Mutating a nanobody against the bacterial UPF0102 protein ENI92_00230

The starting nanobody sat across the target's β-strands, with CDR2 at one side of the site and CDR3 at the other. Every structure and binding outcome here came from computational prediction, and none was measured experimentally.

Target: MEHRRPGGRPGGPPETEVKDPRRDIGKRGERLAERYLKRRGLRTVERNLRRRSGEIDLLMQDGEELVVVEVRTLTREGGIDASHRIPSGMRRHVARVARELLAGLDDPPPPVRFDVCIVLLEPKPRVTHIPDAFRVDKL

Starting design: QVQLVESGGGLVQPGGSLRLSCAASRSTSIILIMGWYRQAPGKERESVASHGIFGLIEYADSVKGRFTISRDNAKNTVYLQMNSLKPEDTAVYYCTTFLLGYTEDSWGQGTQVTVSS

This is the structural model for those sequences.
């Protein structure tokens, strides 16, 4: 019997209807970062906020500042090392989203801070919080 | 910080509906979050629902699917539509607001909701 069985198509397309595992990993990282920051006194204002210009992972409040938090999740130490460098495109992307949000608020807009959280999932979850990780001019 | 005016409580039979309203005025800062807590006799206060300024909505598990929170930013007003009410929903319901620059929520005086046959 040399032909493939209908129920067992090993050469068929991969399980592409299965959701991207990196999306699930990213969502777990975001929840861990949020919990970590809440224990440090920040309050969640929005999650996965989508706008025409893009999206941000977390919007939080810390005192008089709004805090945009970008979360970078690593499955294990030695994965993609985003913690060393913040891509310049990320700064511009985050700035565009922040400007869009602030346009609907009071004049003058409240101060905005940009933080990064690095979440390492294995061997056990660890959150590294980098407050004020970069500046965006002319918000 | 902010003045809160609540309305809409009352007595209703099981399976009934009520709509709570809370209007905020004279706020000294941006109202980041508006929401509702409740406290039943002999129990601790618990969060019921919250609505962030940019649209984040959260519900307690016990009310999800039965209660709907909405927010009118132009009127600085939050609403809680409570459907399919049960005796265990009986509580004093408090409007809450969280303002940028503050560490504590502001609270209304509360309105009684009683679900009884």

Numbering is sequential along each chain, without an antibody scheme, and residues belong to the binder unless assigned to the target. In CDR2, F54 packed against target E46, L59, L101 and L105, the backbone of residues 54 to 56 hydrogen-bonded to target E46, and E58 formed a salt bridge with target R47. CDR1 laid I30 on target P110 and L32 on target V45, Q61 and L66. In CDR3, F98 and L100 flanked target Q61, and D105 paired with target R43. This was the first working design, the best so far, on which each mutant was built and against which it was judged.

1. E58A was predicted to be strongly deleterious. Alanine removed the CDR2 carboxylate that had paired with target R47, and the binder no longer had a reliable pose. That salt bridge probably helped fix the loop on the target.

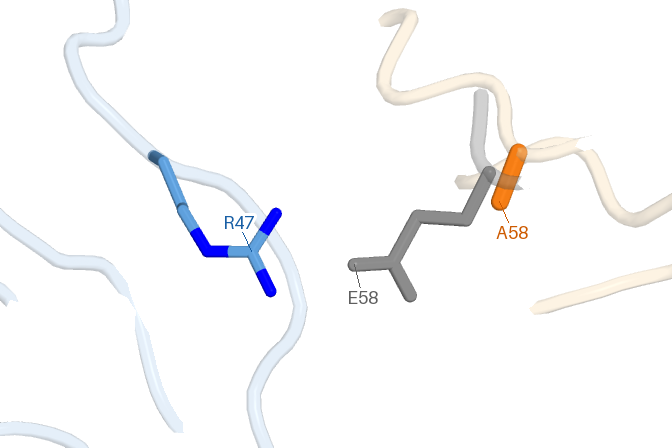
E58A beside target R47, with the old side chain gray, the new one orange and target residues blue. Dashes in these pictures mark polar contacts in a single prediction; the text counts only contacts that most of the models share.

2. With F54S, the modelled interface deteriorated sharply. No convincing binding mode remained. The phenyl ring had reached target L59, L101 and L105, and a small polar serine presumably could not cover that hydrophobic patch.

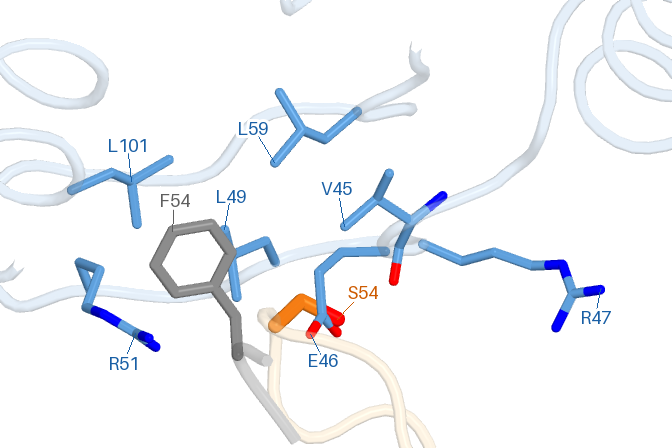
F54S, overlaid on the earlier pose, among target E46, L49, L59 and L101.

3. The double mutant I33D/L100Y was predicted to bind far more weakly. I33 in CDR1 had packed on target R43, and L100 in CDR3 on target Q61, E64 and P110. Aspartate might seem a natural partner for arginine, but the mutant could not be placed with confidence, and neither mutation could be blamed individually.

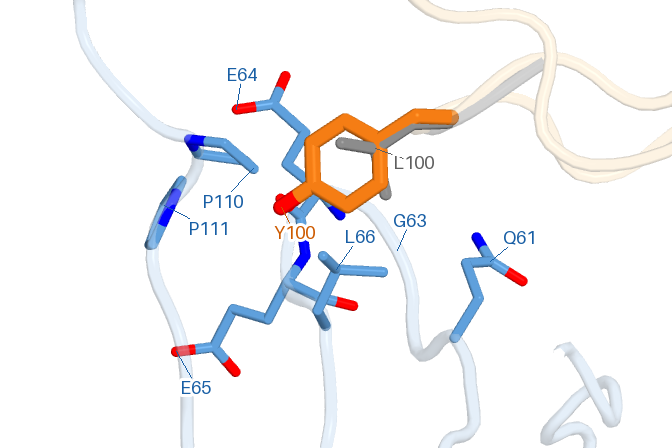
L100Y, overlaid on the earlier pose, near target Q61, E64, L66 and P110.

4. L56Q improved the modelled interface greatly and became the working design. Glutamine kept the packing and backbone hydrogen bond to target E46, while adding packing on target R47 and a hydrogen bond to its backbone. The binder also shifted, bringing I33 onto target V45, F54 onto target L49 and the I53 backbone into a bond with target E46. The gain may have owed as much to this reseating as to the amide itself.

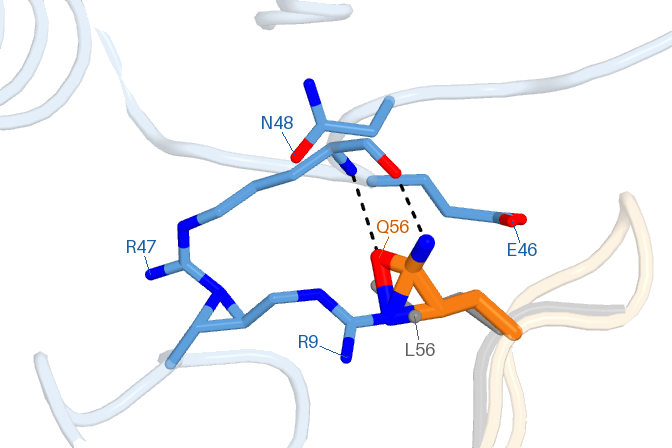
L56Q near target E46, R47 and N48, with the old binder overlaid on the new pose.

5. Together, I30T, G52S, F98L and T103P were predicted to be beneficial, and all four were carried forward. S52 hydrogen-bonded to and packed on target E46, which glycine had only grazed, and the P103 backbone bonded to target R43. L98 kept only target R43 from the phenylalanine's contacts, while T30 left target P110 without finding a steady partner. The pose moved again, adding a bond from the L99 backbone to target Q61 and removing those from the I53 and F54 backbones to target E46. No single mutation could take the credit.

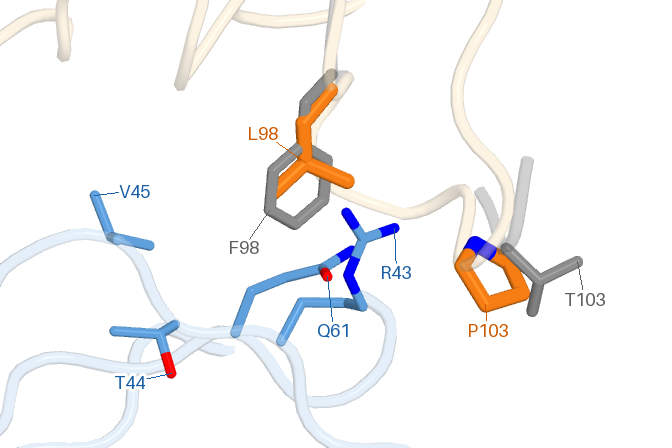
F98L and T103P near target R43, V45 and Q61.

6. P103D was predicted to weaken binding. Aspartate kept the backbone bond to target R43 but made no salt bridge with it, and a shift in pose broke the bond between L99 and target Q61. Proline's constrained backbone may have been holding CDR3 in a useful shape.

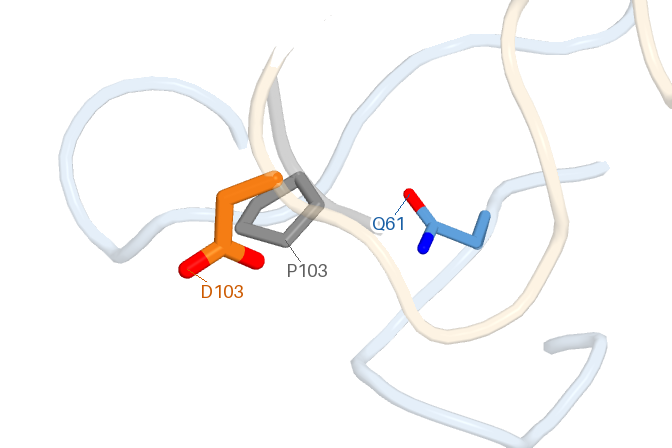
P103D near target Q61.

7. G55R with Q56L was predicted to bind more tightly, and this pair became the working design. R55 hydrogen-bonded to target E46 through its backbone, with no salt bridge. The restored leucine gave up glutamine's bond to the target R47 backbone but packed along target T44, E46 and R47. Elsewhere, S52 bonded to the backbone of target V45 and T30 to target D107, although L32 left target L66. Leucine had lost to glutamine earlier, so the preference at 56 apparently depended on its surroundings.

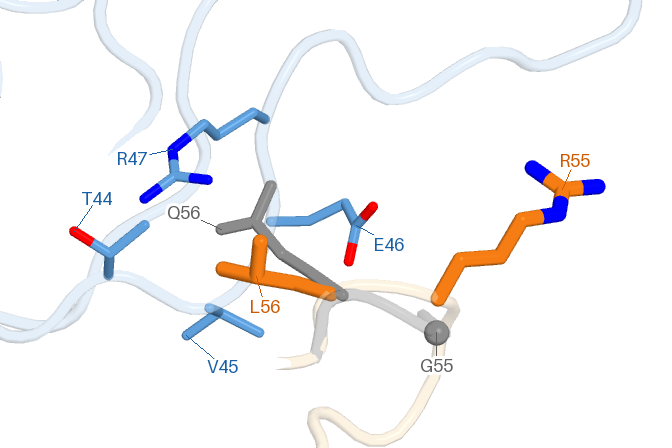
Q56L and G55R along target T44, V45, E46 and R47, with the old binder overlaid on the new pose.

8. Reverting T30I made the modelled interface deteriorate markedly. Threonine had bonded to target D107 through both side chain and backbone, whereas isoleucine went back to packing on target P110. L100 also lost touch with target D107. In this background, a hydroxyl facing the acidic loop seemed worth more than the hydrophobic contact.

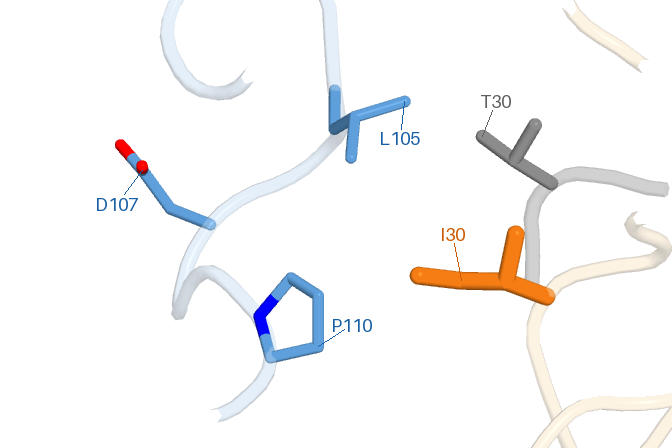
T30I near target L105, D107 and P110.

9. L56F was predicted to be highly deleterious. The ring packed only on target E46, losing leucine's backbone bond to it and the contacts with target T44 and R47. The pose shifted, and T30 and S52 lost their bonds to target D107 and V45, respectively. A rigid ring probably fitted this strand less well than an aliphatic chain.

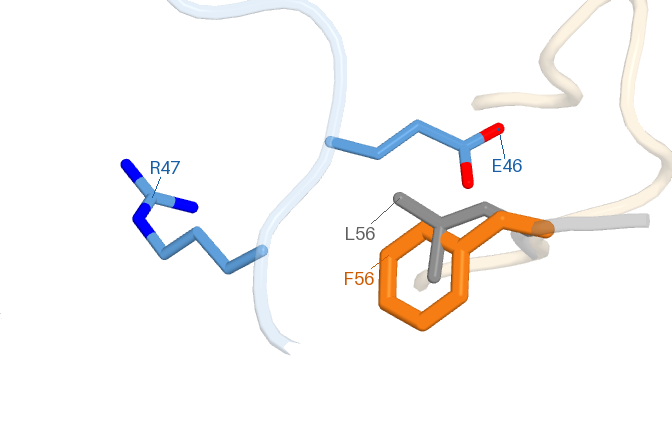
L56F beside target E46 and R47, with the old binder overlaid on the new pose.

10. Changing CDR3 with L99S, L100T, G101H and Y102N gave much weaker predicted binding. S99 and N102 kept their backbone bonds to target Q61, but H101 lost glycine's, bonding instead to target D106 and the backbone of target P108. T100 bonded to target D106 and no longer packed on target L66 or D107, and T30 likewise switched from target D107 to D106. The new polar contacts apparently did not replace the old arrangement, though the four effects could not be separated.

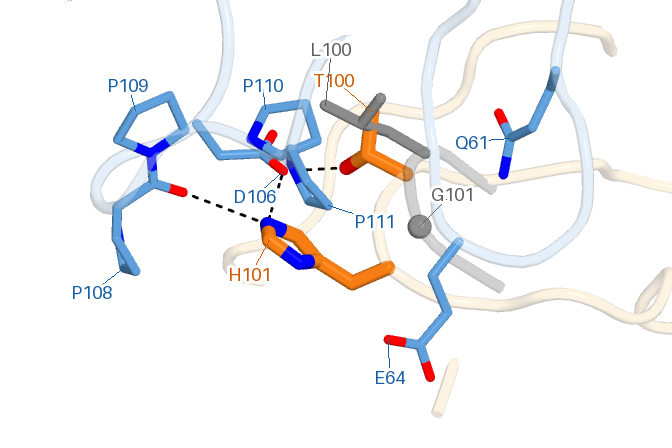
G101H and L100T near target Q61, D106, P108 and P110.

11. The reversion P103T was predicted to be very deleterious. Proline by now packed on target G63, which threonine hardly reached, and contacts of F54 with target V45 and L100 with target D107 also went. These modest changes did not fully explain so large a drop, but with P103D they suggested a role for proline in shaping the loop.

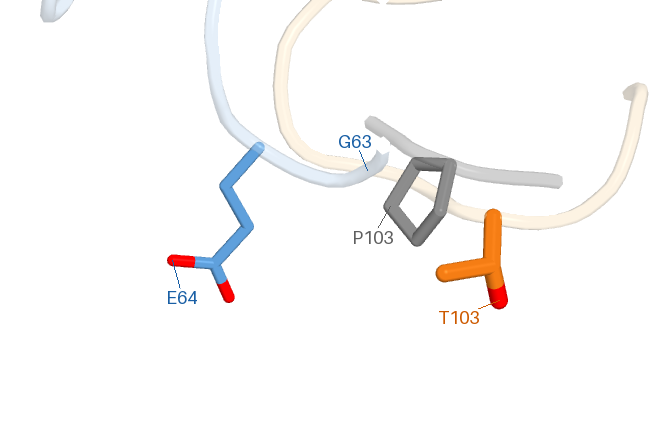
P103T beside target G63 and E64.

12. Under L56W and D105E, the modelled interface deteriorated severely. E105 preserved the salt bridge to target R43. W56 packed on target E46 and R47 but lost target T44 and the backbone bond to target E46. As with L56F, the pose shifted and T30 released target D107, which made the bulky ring the likelier cause, although D105E was not tested alone.

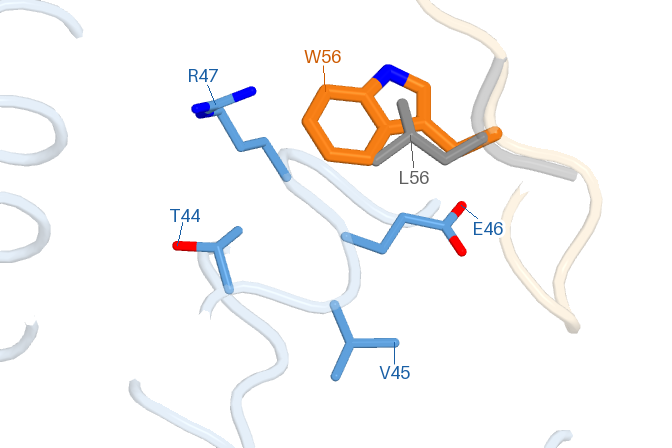
L56W along target T44, V45, E46 and R47, with the old binder overlaid on the new pose.

13. L100Y on its own was predicted to bind more weakly. Tyrosine kept target L66 and P110 but exchanged target D107 for L105, while L32 lost its packing on target Q61. Its hydroxyl gained no hydrogen bond, and the smaller leucine seemed to suit this space better.

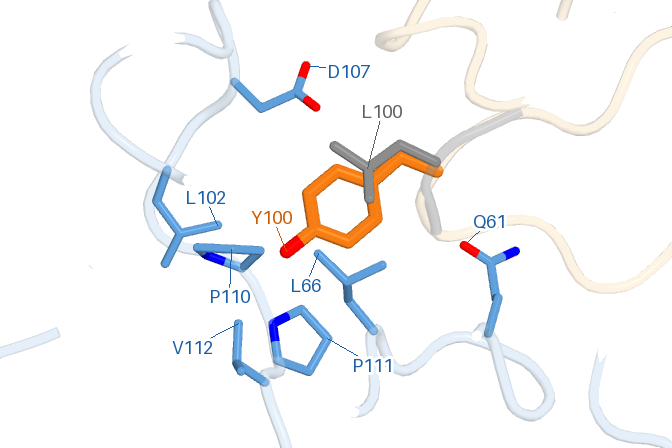
L100Y among target Q61, L66, D107 and P110.

14. Combining L56Q and E58W was predicted to be strongly deleterious. Q56 bonded to target E46 and the backbone of target R47, but W58 found no lasting contact. The salt bridge to target R47 disappeared, the pose moved, and T30 let go of target D107. Removing E58 also removed a like-charge approach to target E34, evidently without enough benefit. The result echoed E58A, though glutamine may have contributed.

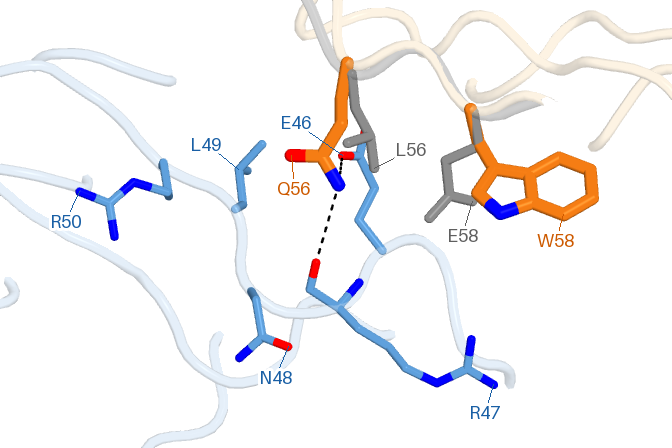
L56Q and E58W near target E46, R47 and L49, with the old binder overlaid on the new pose.

15. The mutant carrying S29K, F54D, E58K and D105E was predicted to bind much more weakly. It had no dependable pose, so its contacts could not be read. F54D put a charge where the ring had met target V45, L49 and L101, and E58K set a positive charge in place of the partner of target R47. Either could plausibly have sufficed, given the earlier single mutants.

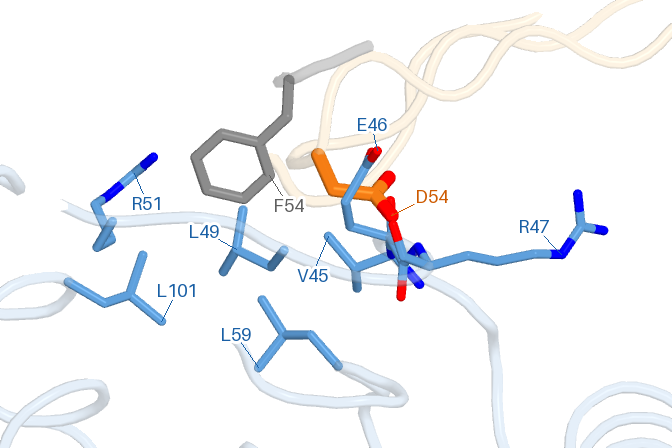
F54D, overlaid on the earlier pose, among target V45, E46, L49 and L101.

16. With S29K and L98F, the modelled interface deteriorated. K29 in CDR1 packed on target D107 without forming a salt bridge, and F98 added target Q61 to its contact with target R43. Meanwhile L32 lost target Q61, and both the S52 backbone-directed bond and F54 packing at target V45 disappeared. The larger side chains may have gained contacts at the expense of others.

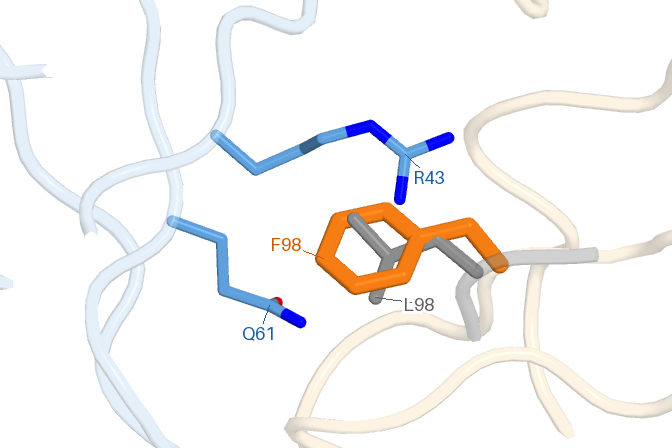
L98F beside target R43 and Q61.

17. T28S, F54Y, L56M and L100F together were predicted to be highly deleterious. S28 lost a marginal contact with target D107, and M56 reproduced leucine's contacts. Y54 bonded to the backbone of target L101 and traded target V45 for L59, while F100 left target D107 and spread onto target E64, E65 and P111. S52 lost its bond to target V45. The contacts offered no clear explanation for the size of the loss.

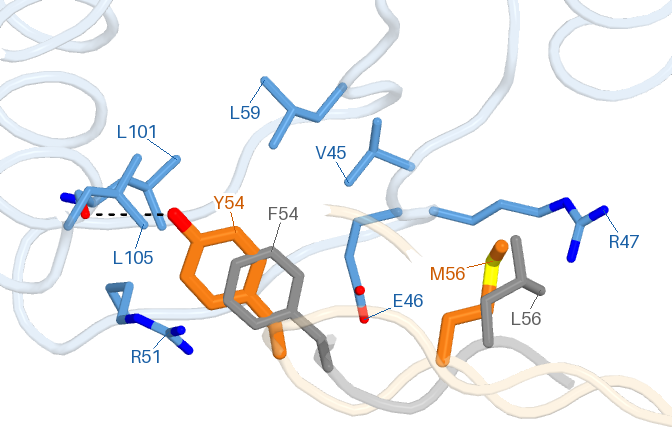
F54Y and L56M near target V45, E46, R47, L59 and L101.

18. L32T with R55Y gave far weaker predicted binding. T32 stayed on target V45 and replaced packing on target Q61 with a hydrogen bond, while G101 lost its backbone bond to that glutamine. Y55 kept the backbone bond to target E46 and added packing on target E46 and L49. Disturbance around target Q61 or loss of positive charge near target E46 may have mattered, but neither was isolated.

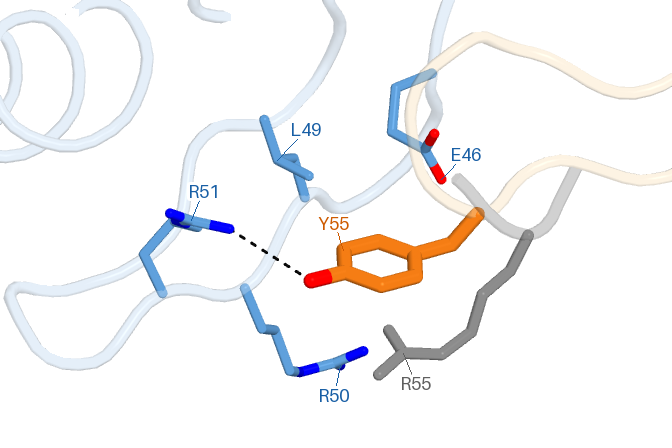
R55Y near target E46, L49 and R51.

The best design overall was mutant 7, which had a confidently modelled interface and was predicted to bind far more tightly than the start. It carried I30T, G52S, G55R, F98L and T103P, with position 56 returned to leucine.

Final design: QVQLVESGGGLVQPGGSLRLSCAASRSTSTILIMGWYRQAPGKERESVASHSIFRLIEYADSVKGRFTISRDNAKNTVYLQMNSLKPEDTAVYYCTTLLLGYPEDSWGQGTQVTVSS

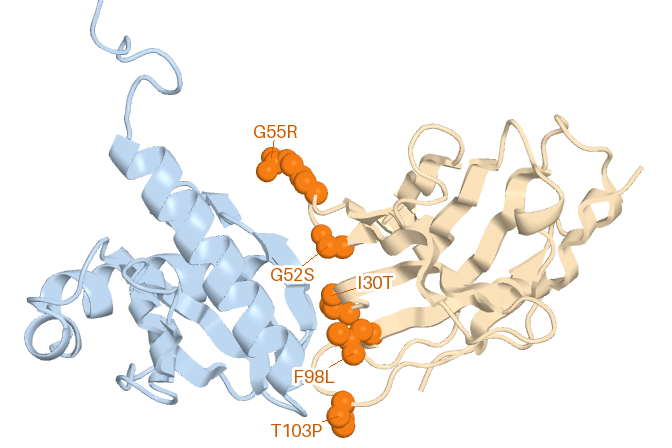
The final complex, with the target pale blue, the binder pale orange and side chains differing from the start as orange spheres.

The predictions favored a binder anchored through CDR2, with phenylalanine at 54 on the patch around target L49 and L101 and glutamate at 58 opposite target R47. S52 and the backbone at 55 and 56 supplied hydrogen bonds to target E46. Leucine suited 56 alongside R55, although glutamine did better in the starting background. At the other side, the predictions favored threonine at 30 for target D107, leucine at 100 against target L66 and P110, and proline at 103, with the CDR3 backbone bonding to target Q61. L32 on target V45 and Q61, and L98 and D105 at target R43, completed the interface, though none was tested alone. They argued against small or charged residues at 54, losing the acid at 58, aromatic rings at 56 or 100, and extra contacts that displaced the bonds to target D107 and Q61.